Fitting a minibinder to a CopG family transcriptional regulator

This site on a CopG family transcriptional regulator poses a mixed chemical problem. Tyrosine, histidine and leucine side chains line an exposed helix, with acids and bases all around them. A binder must cover the nonpolar surface while compensating any polar group it takes away from water.

Target sequence: MKRMGEKDRKVRSDKKVDVKPTMSLELKDLLYHFAHLSEEPVKDAAQRLIEKAVTHELIIASIRKWFRRDYHRPNTITAGYSDRPKLKITMKGETGKVTIKFPQESYDTLCNLAHALDITPTSTAAVLIKMTLYNKDFMDEYIRFYLRHLEPRKIEAINKLLKL

Starting binder, 70 residues: DLELYERAYEEFLRLAAERADDPELPDAIELYAEFFRFYGRRHRENGGWDDDEREEFREQSARNFARLRQ

Structure prediction before any mutation:
């Protein structure tokens, strides 16, 4: 029986890691409305967007030009090169913070991508929120797989909000 | 939590009525109505808001009103 490992894992899974990305108020507003239309708390919507983004090939393809170190995923390594420029996050106007809480495993995955980009996990979270909400192909797949239960009216409102 | 919600919602309804003729606001008003529906449901389901939800409601409510008052 495997009861001893169960208790240890349960204690570790109770703790989440807080990440507080700074983003423009415009992006923050977009994330909040998206989460509300999706019928879930902002912190949960942001967490899932990031968790799906770190392994999504279209997202990775769009940022790999800034990989200054290798990005290691199961069964895949995306090459990095130390002479690539750092990704710069441009925030127009006023900014605000969003608190996102990650299970340790999800935080470790975020840190792996941040390491490849040679920026902080906090900055990486902001980048991923922006990229997911503005990527039509990612969002069409996300809606189809995770938001199928929403009333058609709310799906149409999301499409309109994100200009899909 | 509930008193904050009810005061904000009453103010929203008042401003939405004042701006009913503005052709650029109907989409925003729908989003703000969905904002109130979400937080109202969360309060009912959970018997209140946690600290994160309270801060989120406060911050987004202020931004929504700032836009409506323009």
């Amino acid at each position: 029986m495997k009861r001893m490992g169960e208790k240890d894992r349960k204690v570790r899974s109770d703790k989440k890691v807080d990440v507080k990305p700074t983003m423009s108020l415009e992006l923050k507003d977009l994330l909040y409305h998206f989460a509300h239309l999706s019928e879930e708390p902002v912190k949960d919507a942001a967490q899932r967007l990031i968790e799906k983004a770190v392994t999504h090939e279209l997202i990775i393809a769009s940022i790999r030009k800034w990989f200054r170190r290798d990005y290691h995923r199961p069964n895949t390594i995306t090459a990095g090169y130390s002479d690539r420029p750092k990704l710069k996050i441009t925030m127009k106007g006023e900014t605000g913070k969003v608190t996102i809480k990650f299970p340790q495993e999800s935080y470790d995955t975020l840190c792996n991508l941040a390491h490849a980009l040679d920026i902080t996990p906090t900055s990486t979270a902001a980048v991923l929120i922006k990229m997911t909400l503005y990527n039509k192909d990612f969002m069409d797949e996300y809606i189809r797989f995770y938001l199928r239960h929403l009333e058609p009216r709310k799906i149409e409102a999301i499409n309109k909000l994100l200009k899909l | 939590d509930l008193e904050l919600y009810e005061r904000a919602y009453e103010e929203f309804l008042r401003l939405a009525a004042e701006r009913a003729d503005d052709p650029e606001l109907p989409d925003a008003i729908e989003l703000y109505a969905e904002f109130f529906r979400f937080y109202g449901r969360r309060h009912r389901e959970n018997g209140g808001w946690d600290d994160d939800e309270r801060e989120e409601f406060r911050e987004q409510s202020a931004r929504n009103f700032a836009r409506l008052r323009q």

The binder's second helix lies across the target's His33, His36 and Leu37 and the loop from Glu39 to Pro41. Its third helix faces the target's Lys28, Asp29, Tyr32 and Val42. All structures and binding effects described here are computed predictions, not measurements. Each mutant is built from and compared with the best design so far, called the reference, and its swaps are kept only if it improves on that design.

1. R41F/R63E is predicted to bind far worse. In the reference, Arg41 on helix 2 hydrogen bonds to the backbone of target Glu39, while Arg63 on helix 3 bonds to the backbone of target Leu25 and forms a salt bridge with Asp29. The mutant cannot be placed reliably. Phenylalanine cannot donate that hydrogen bond, and glutamate would face another acid, so either swap could be responsible.

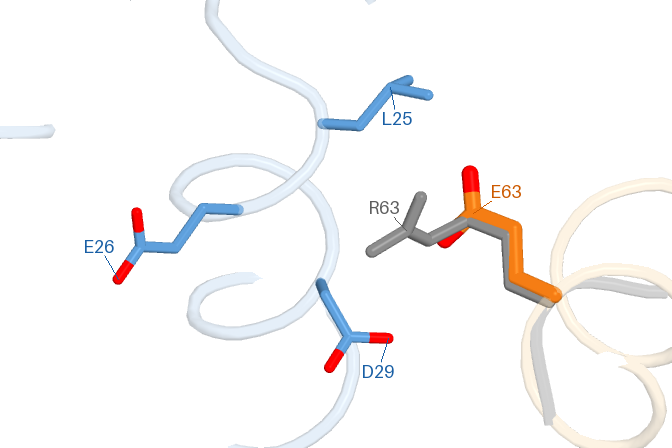
R63E laid onto the reference pose near target Leu25, Glu26 and Asp29, with the old side chain gray, the new one orange and target residues blue. Only one of the repeated predictions is pictured each time, with dashes for its possible hydrogen bonds; only those that persist from model to model count as bonds in the text.

2. E34F/N64D also gives far worse predicted binding, with no dependable binding geometry. Glu34 on helix 2 ordinarily rests against target Leu37 and pairs with Arg153 and Lys154, while Asn64 on helix 3 grazes target Asp29 and His33. Removing an acid beside two bases and adding one near Asp29 are both plausible costs.

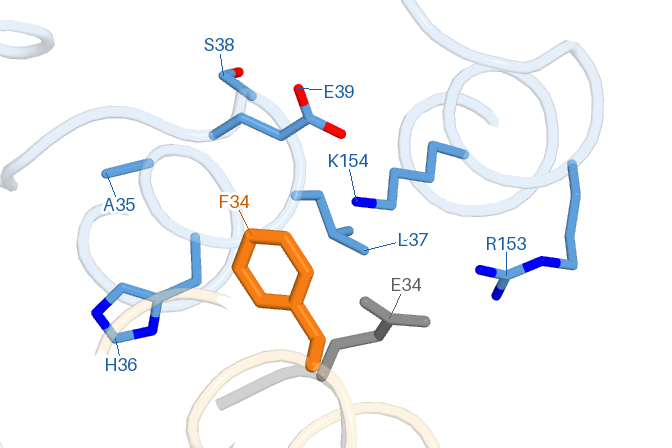
E34F laid onto the reference pose, with target residues including Leu37, Arg153 and Lys154.

3. E56L/Q60F is expected to bind far worse. Both original helix 3 residues lean on target Tyr32, with Glu56 also touching Val42 and Gln60 hydrogen bonding to Asp29. With both made hydrophobic, no convincing complex emerges. Lost polarity or the rigid bulk of phenylalanine may be at fault.

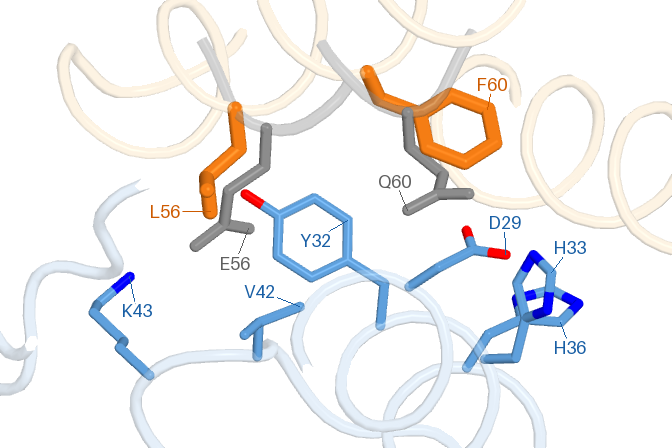
E56L and Q60F beside target Asp29, Tyr32, His33, His36, Val42 and Lys43.

4. Q60M is predicted to bind far better and becomes the reference. Methionine gives up the hydrogen bond to target Asp29, keeps the contact with Tyr32 and reaches His33 and His36. Binder Arg67, meanwhile, gains a salt bridge to Asp29. A flexible, nonpolar chain probably fits these rings well, and the target's acid is not left short of partners.

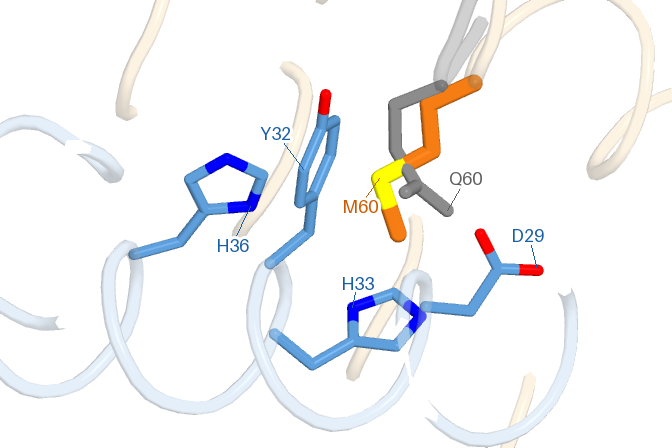
Q60M among target Asp29, Tyr32, His33 and His36.

5. With D50N/E56P, predicted binding is far worse and the binder's placement becomes uncertain. Asp50, in the loop before helix 3, loses the charge that pairs with target Lys43. Proline replaces the glutamate lying against target Tyr32 and Val42 and, lacking a backbone amide hydrogen, may distort helix 3.

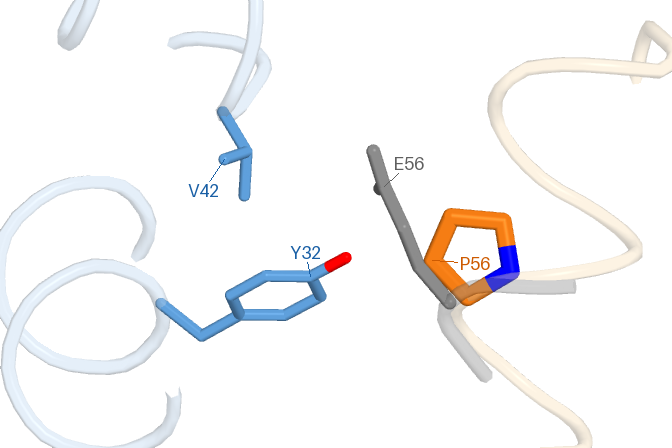
E56P next to target Tyr32 and Val42.

6. F35S/N64M is modelled to bind better, and both swaps are carried forward. On helix 2, Ser35 retains phenylalanine's contact with target His36 and adds a hydrogen bond to it, whereas Met64 makes no lasting contact. Binder Glu56 shifts from target Tyr32 toward Pro41 and the Val42 backbone, and binder Asp52 meets Lys43. In exchange, Glu34 loses target Lys154 and Met60 loses His33. A small polar partner for His36 is an attractive explanation, but neither swap is tested alone.

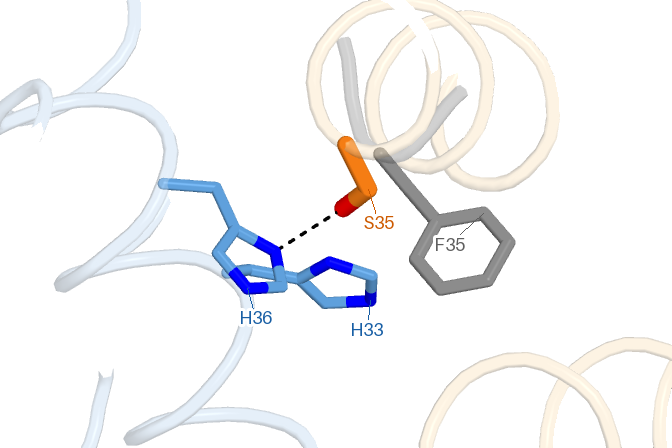
F35S beside target His33 and His36.

7. E34F/M60L makes predicted binding far worse. Phe34 touches target Leu37 and Lys154 but forfeits the salt bridge to Arg153. Leu60, branched and shorter than methionine, leaves target Tyr32 and only brushes His33. Each helix thus loses an interaction, which new contacts elsewhere, including a hydrogen bond from Ser35 to target His33, apparently do not offset.

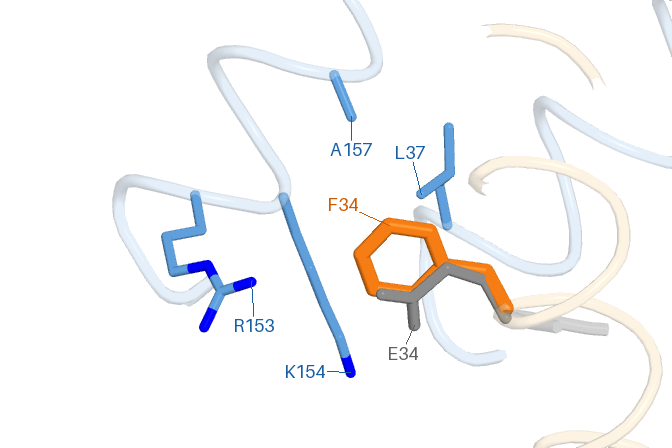
E34F with target Leu37, Arg153, Lys154 and Ala157.

8. E34F/E56Q is predicted to bind worse. Phe34 lies against target Leu37, Arg153, Lys154 and Ala157, again without a charge pair. Gln56 touches target Tyr32 and Val42 but lacks glutamate's contact with Pro41 and its hydrogen bonds to the Val42 and Lys43 backbone. Both swaps exchange specific polar interactions for surface contact, which may explain the decline.

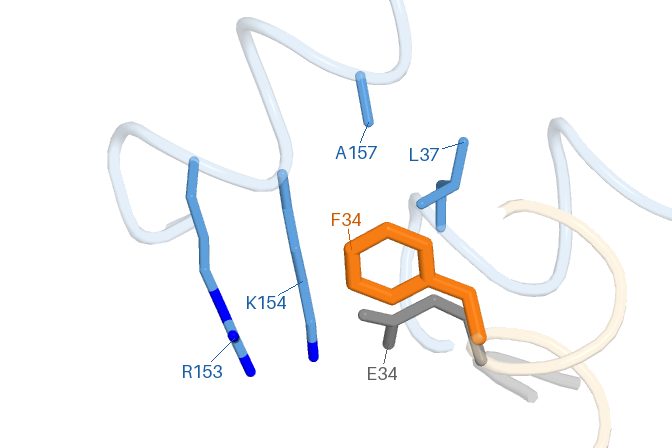
E34F near target Leu37, Arg153, Lys154 and Ala157.

9. E34F alone is computed to bind far worse, so this swap is harmful in itself. The ring contacts target Leu37, Lys154 and Ala157, but the Arg153 salt bridge disappears, as does that between binder Arg67 and target Asp29. This basic patch seems to value charge above hydrophobic area. The milder loss in mutant 8 hints that E56Q softens the damage in that setting.

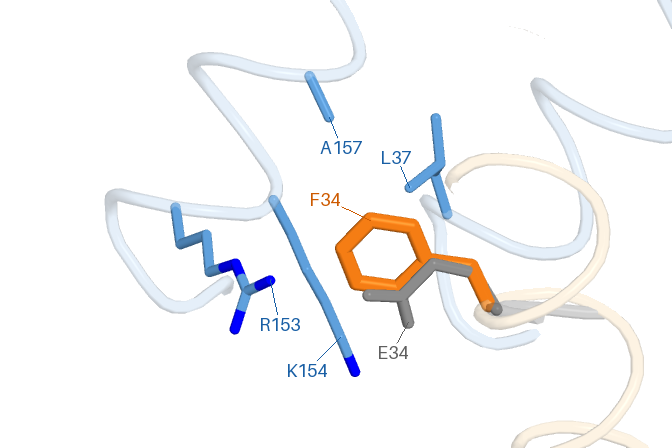
E34F facing target Leu37, Arg153, Lys154 and Ala157.

10. H43Y/E53D is predicted to bind better and becomes the reference. Neither histidine nor tyrosine at position 43 on helix 2 holds a contact with the target, and either acid at position 53 on helix 3 merely skims target Pro41. Binder Glu34 regains its salt bridge to Lys154, while binder Asp50 loses its bridge to Lys43. The contacts do not readily explain the gain.

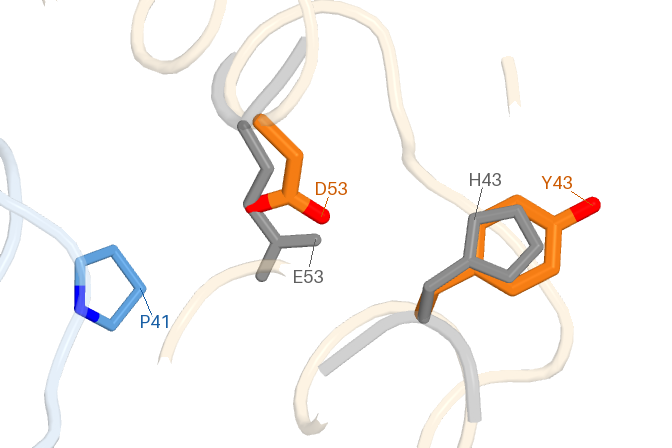
H43Y and E53D with target Pro41.

11. For R41A/E59L, the prediction is far worse binding with no settled arrangement of the two chains. Arg41 now scarcely reaches target Glu39, but Glu59 on helix 3 pairs with target Lys28 and both touches and hydrogen bonds to Tyr32. Leucine can supply neither polar interaction, making E59L the likelier, though unproven, cause.

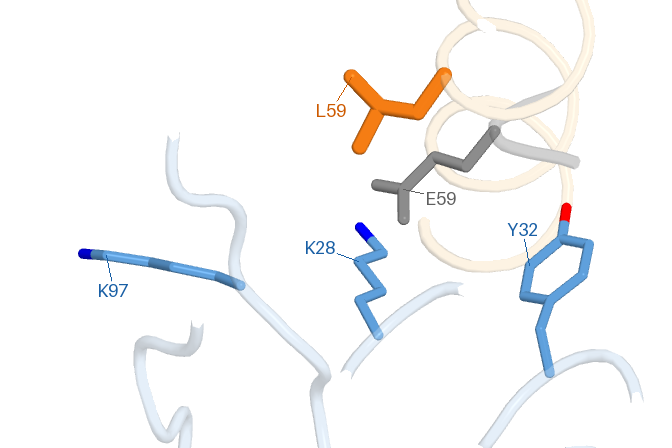
E59L near target Lys28, Tyr32 and Lys97.

12. F38Q/E56L is expected to bind far worse and yields no trustworthy complex. In the reference, Phe38 on helix 2 covers target His36, Glu39, Glu40 and Pro41, while Glu56 bonds to the backbone just beyond. Glutamine lacks the broad ring and leucine the hydrogen bond acceptors, so the binder may lose two holds on this stretch.

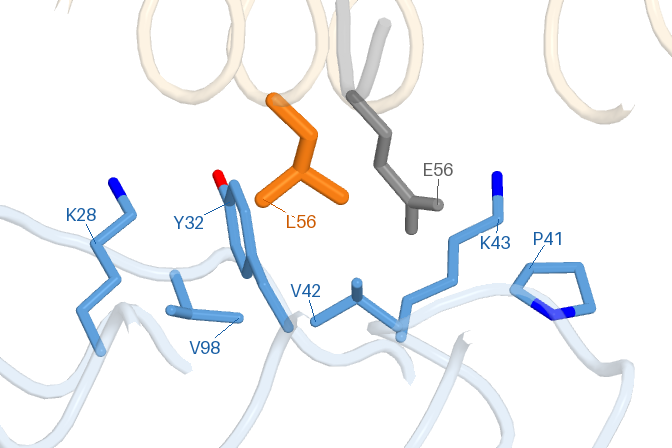
E56L with target residues including Tyr32, Pro41, Val42 and Lys43.

13. R42Y/D52Q is predicted to bind worse. Tyr42 on helix 2 preserves arginine's contact with target Pro41. Gln52 on helix 3 trades the salt bridge with target Lys101 for a hydrogen bond to the Thr99 backbone. Binder Asp50 and Asp53 gain bridges to target Lys43, but Leu31 loses target Leu37 and Glu34 loses Lys154. The cost may come from the missing charge or from this wider rearrangement.

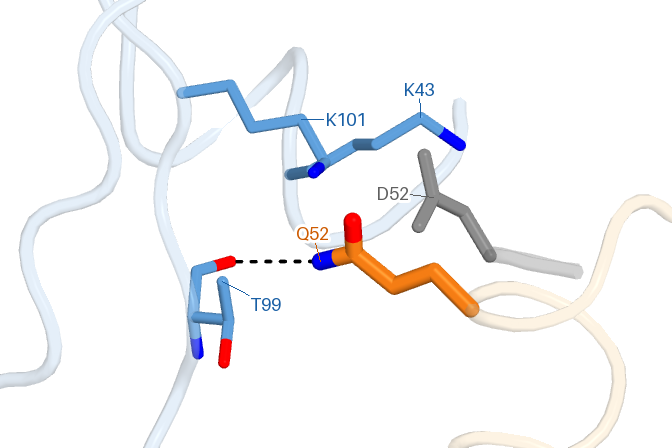
D52Q among target Lys43, Thr99 and Lys101.

14. Y39P leaves predicted binding far worse and the complex poorly defined. Tyr39 normally lies against target His36 and hydrogen bonds to it. Proline removes that side chain and probably disrupts helix 2, so lost contact cannot be separated from backbone damage.

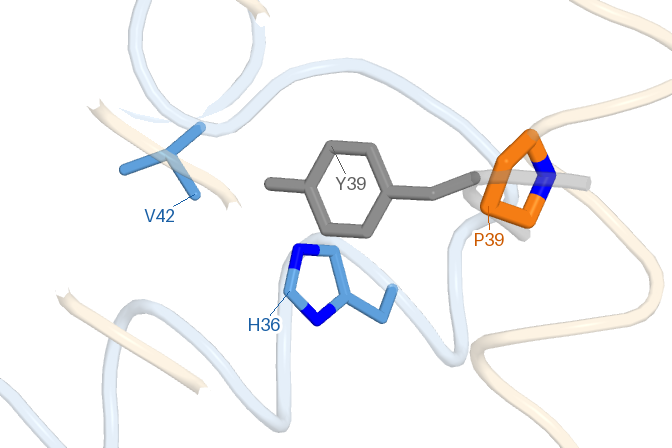
Y39P laid onto the reference pose near target His36 and Val42.

15. L31R/R67Q is predicted to bind about as well as the reference and is not kept. Arg31 on helix 2 retains leucine's contacts with target His33 and Leu161, presumably through its aliphatic stem, but loses Leu37. Gln67 on helix 3 replaces the salt bridge to target Asp29 with a hydrogen bond. Both positions appear tolerant, unless opposing effects cancel.

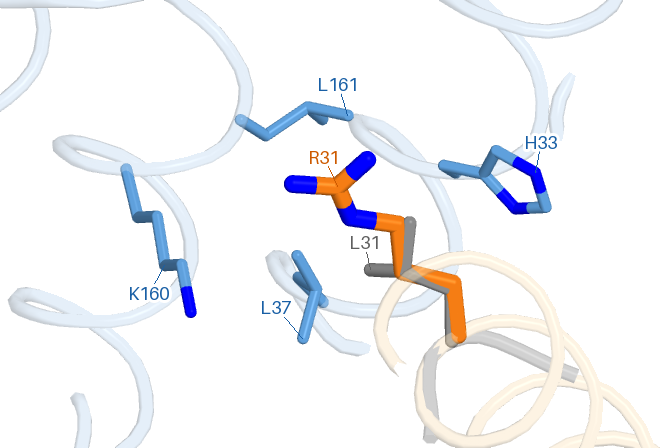
L31R among target His33, Leu37, Lys160 and Leu161.

16. Y32S is modelled to bind far worse. The binder's own Tyr32, on helix 2, rests against target His33, which the short serine hardly reaches. Binder Arg63 gains contact with target Asp29, to little apparent benefit. The large ring probably covers His33 and may also support the binder's fold.

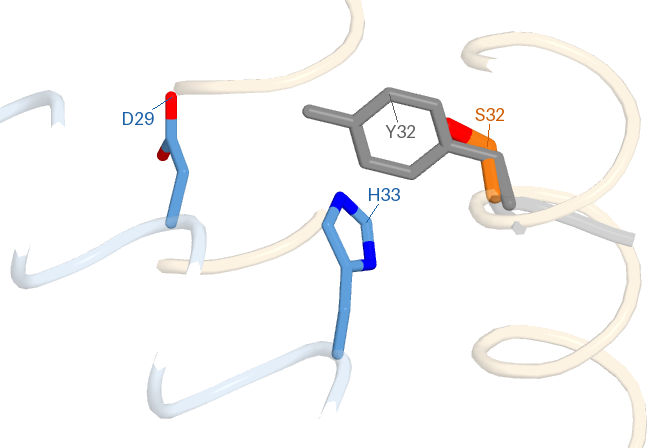
Y32S near target Asp29 and His33.

17. S35W is predicted to bind far worse, with no reliable fit to the target. It removes the hydroxyl that bonds to target His36 and inserts a bulky indole. Phenylalanine is accommodated here in earlier designs, so a ring is not excluded, but tryptophan may be too large for the present interface.

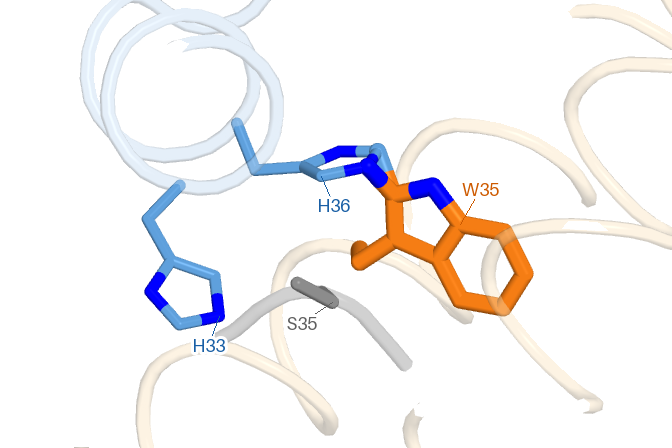
S35W beside target His33 and His36.

The best design is mutant 10, which carries F35S/H43Y/E53D/Q60M/N64M. It forms a confidently modelled interface and is predicted to bind far better than the starting binder.

Final sequence: DLELYERAYEEFLRLAAERADDPELPDAIELYAESFRFYGRRYRENGGWDDDDREEFREMSARMFARLRQ

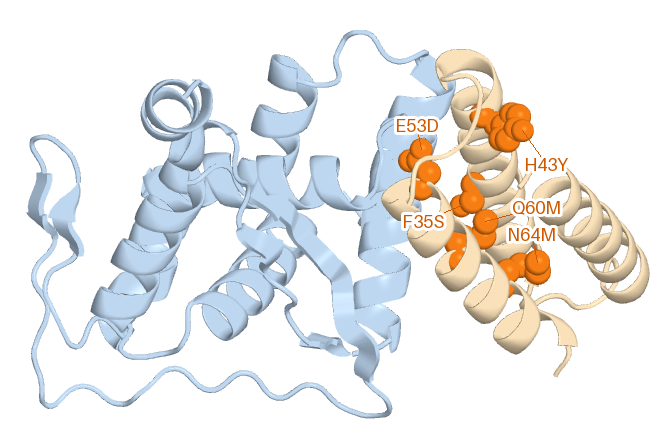
The final complex, with the target pale blue, the binder pale orange and side chains that differ from the start as orange spheres.

The predictions favor a binder that fits closely around the target's Tyr32, His33 and His36. The clearest evidence, from single swaps, supports flexible, nonpolar methionine at binder position 60, a large ring at 32 and tyrosine rather than proline at 39. Paired swaps suggest a small hydrogen bonding residue at 35 and an aromatic one at 38 to cover the target's loop.

Around this center, the predictions favor complementary charge, most clearly binder Glu34 beside target Arg153 and Lys154. With less direct support, they favor acids at 52 for target Lys101, at 56 for the Val42 and Lys43 backbone and at 59 for Lys28, along with arginine at 63 for Asp29. Binder positions 31 and 67 seem more forgiving. The changes to avoid are hydrophobic replacements for the interface acids, new acids near target Asp29, tryptophan at 35 and proline within either contacting helix.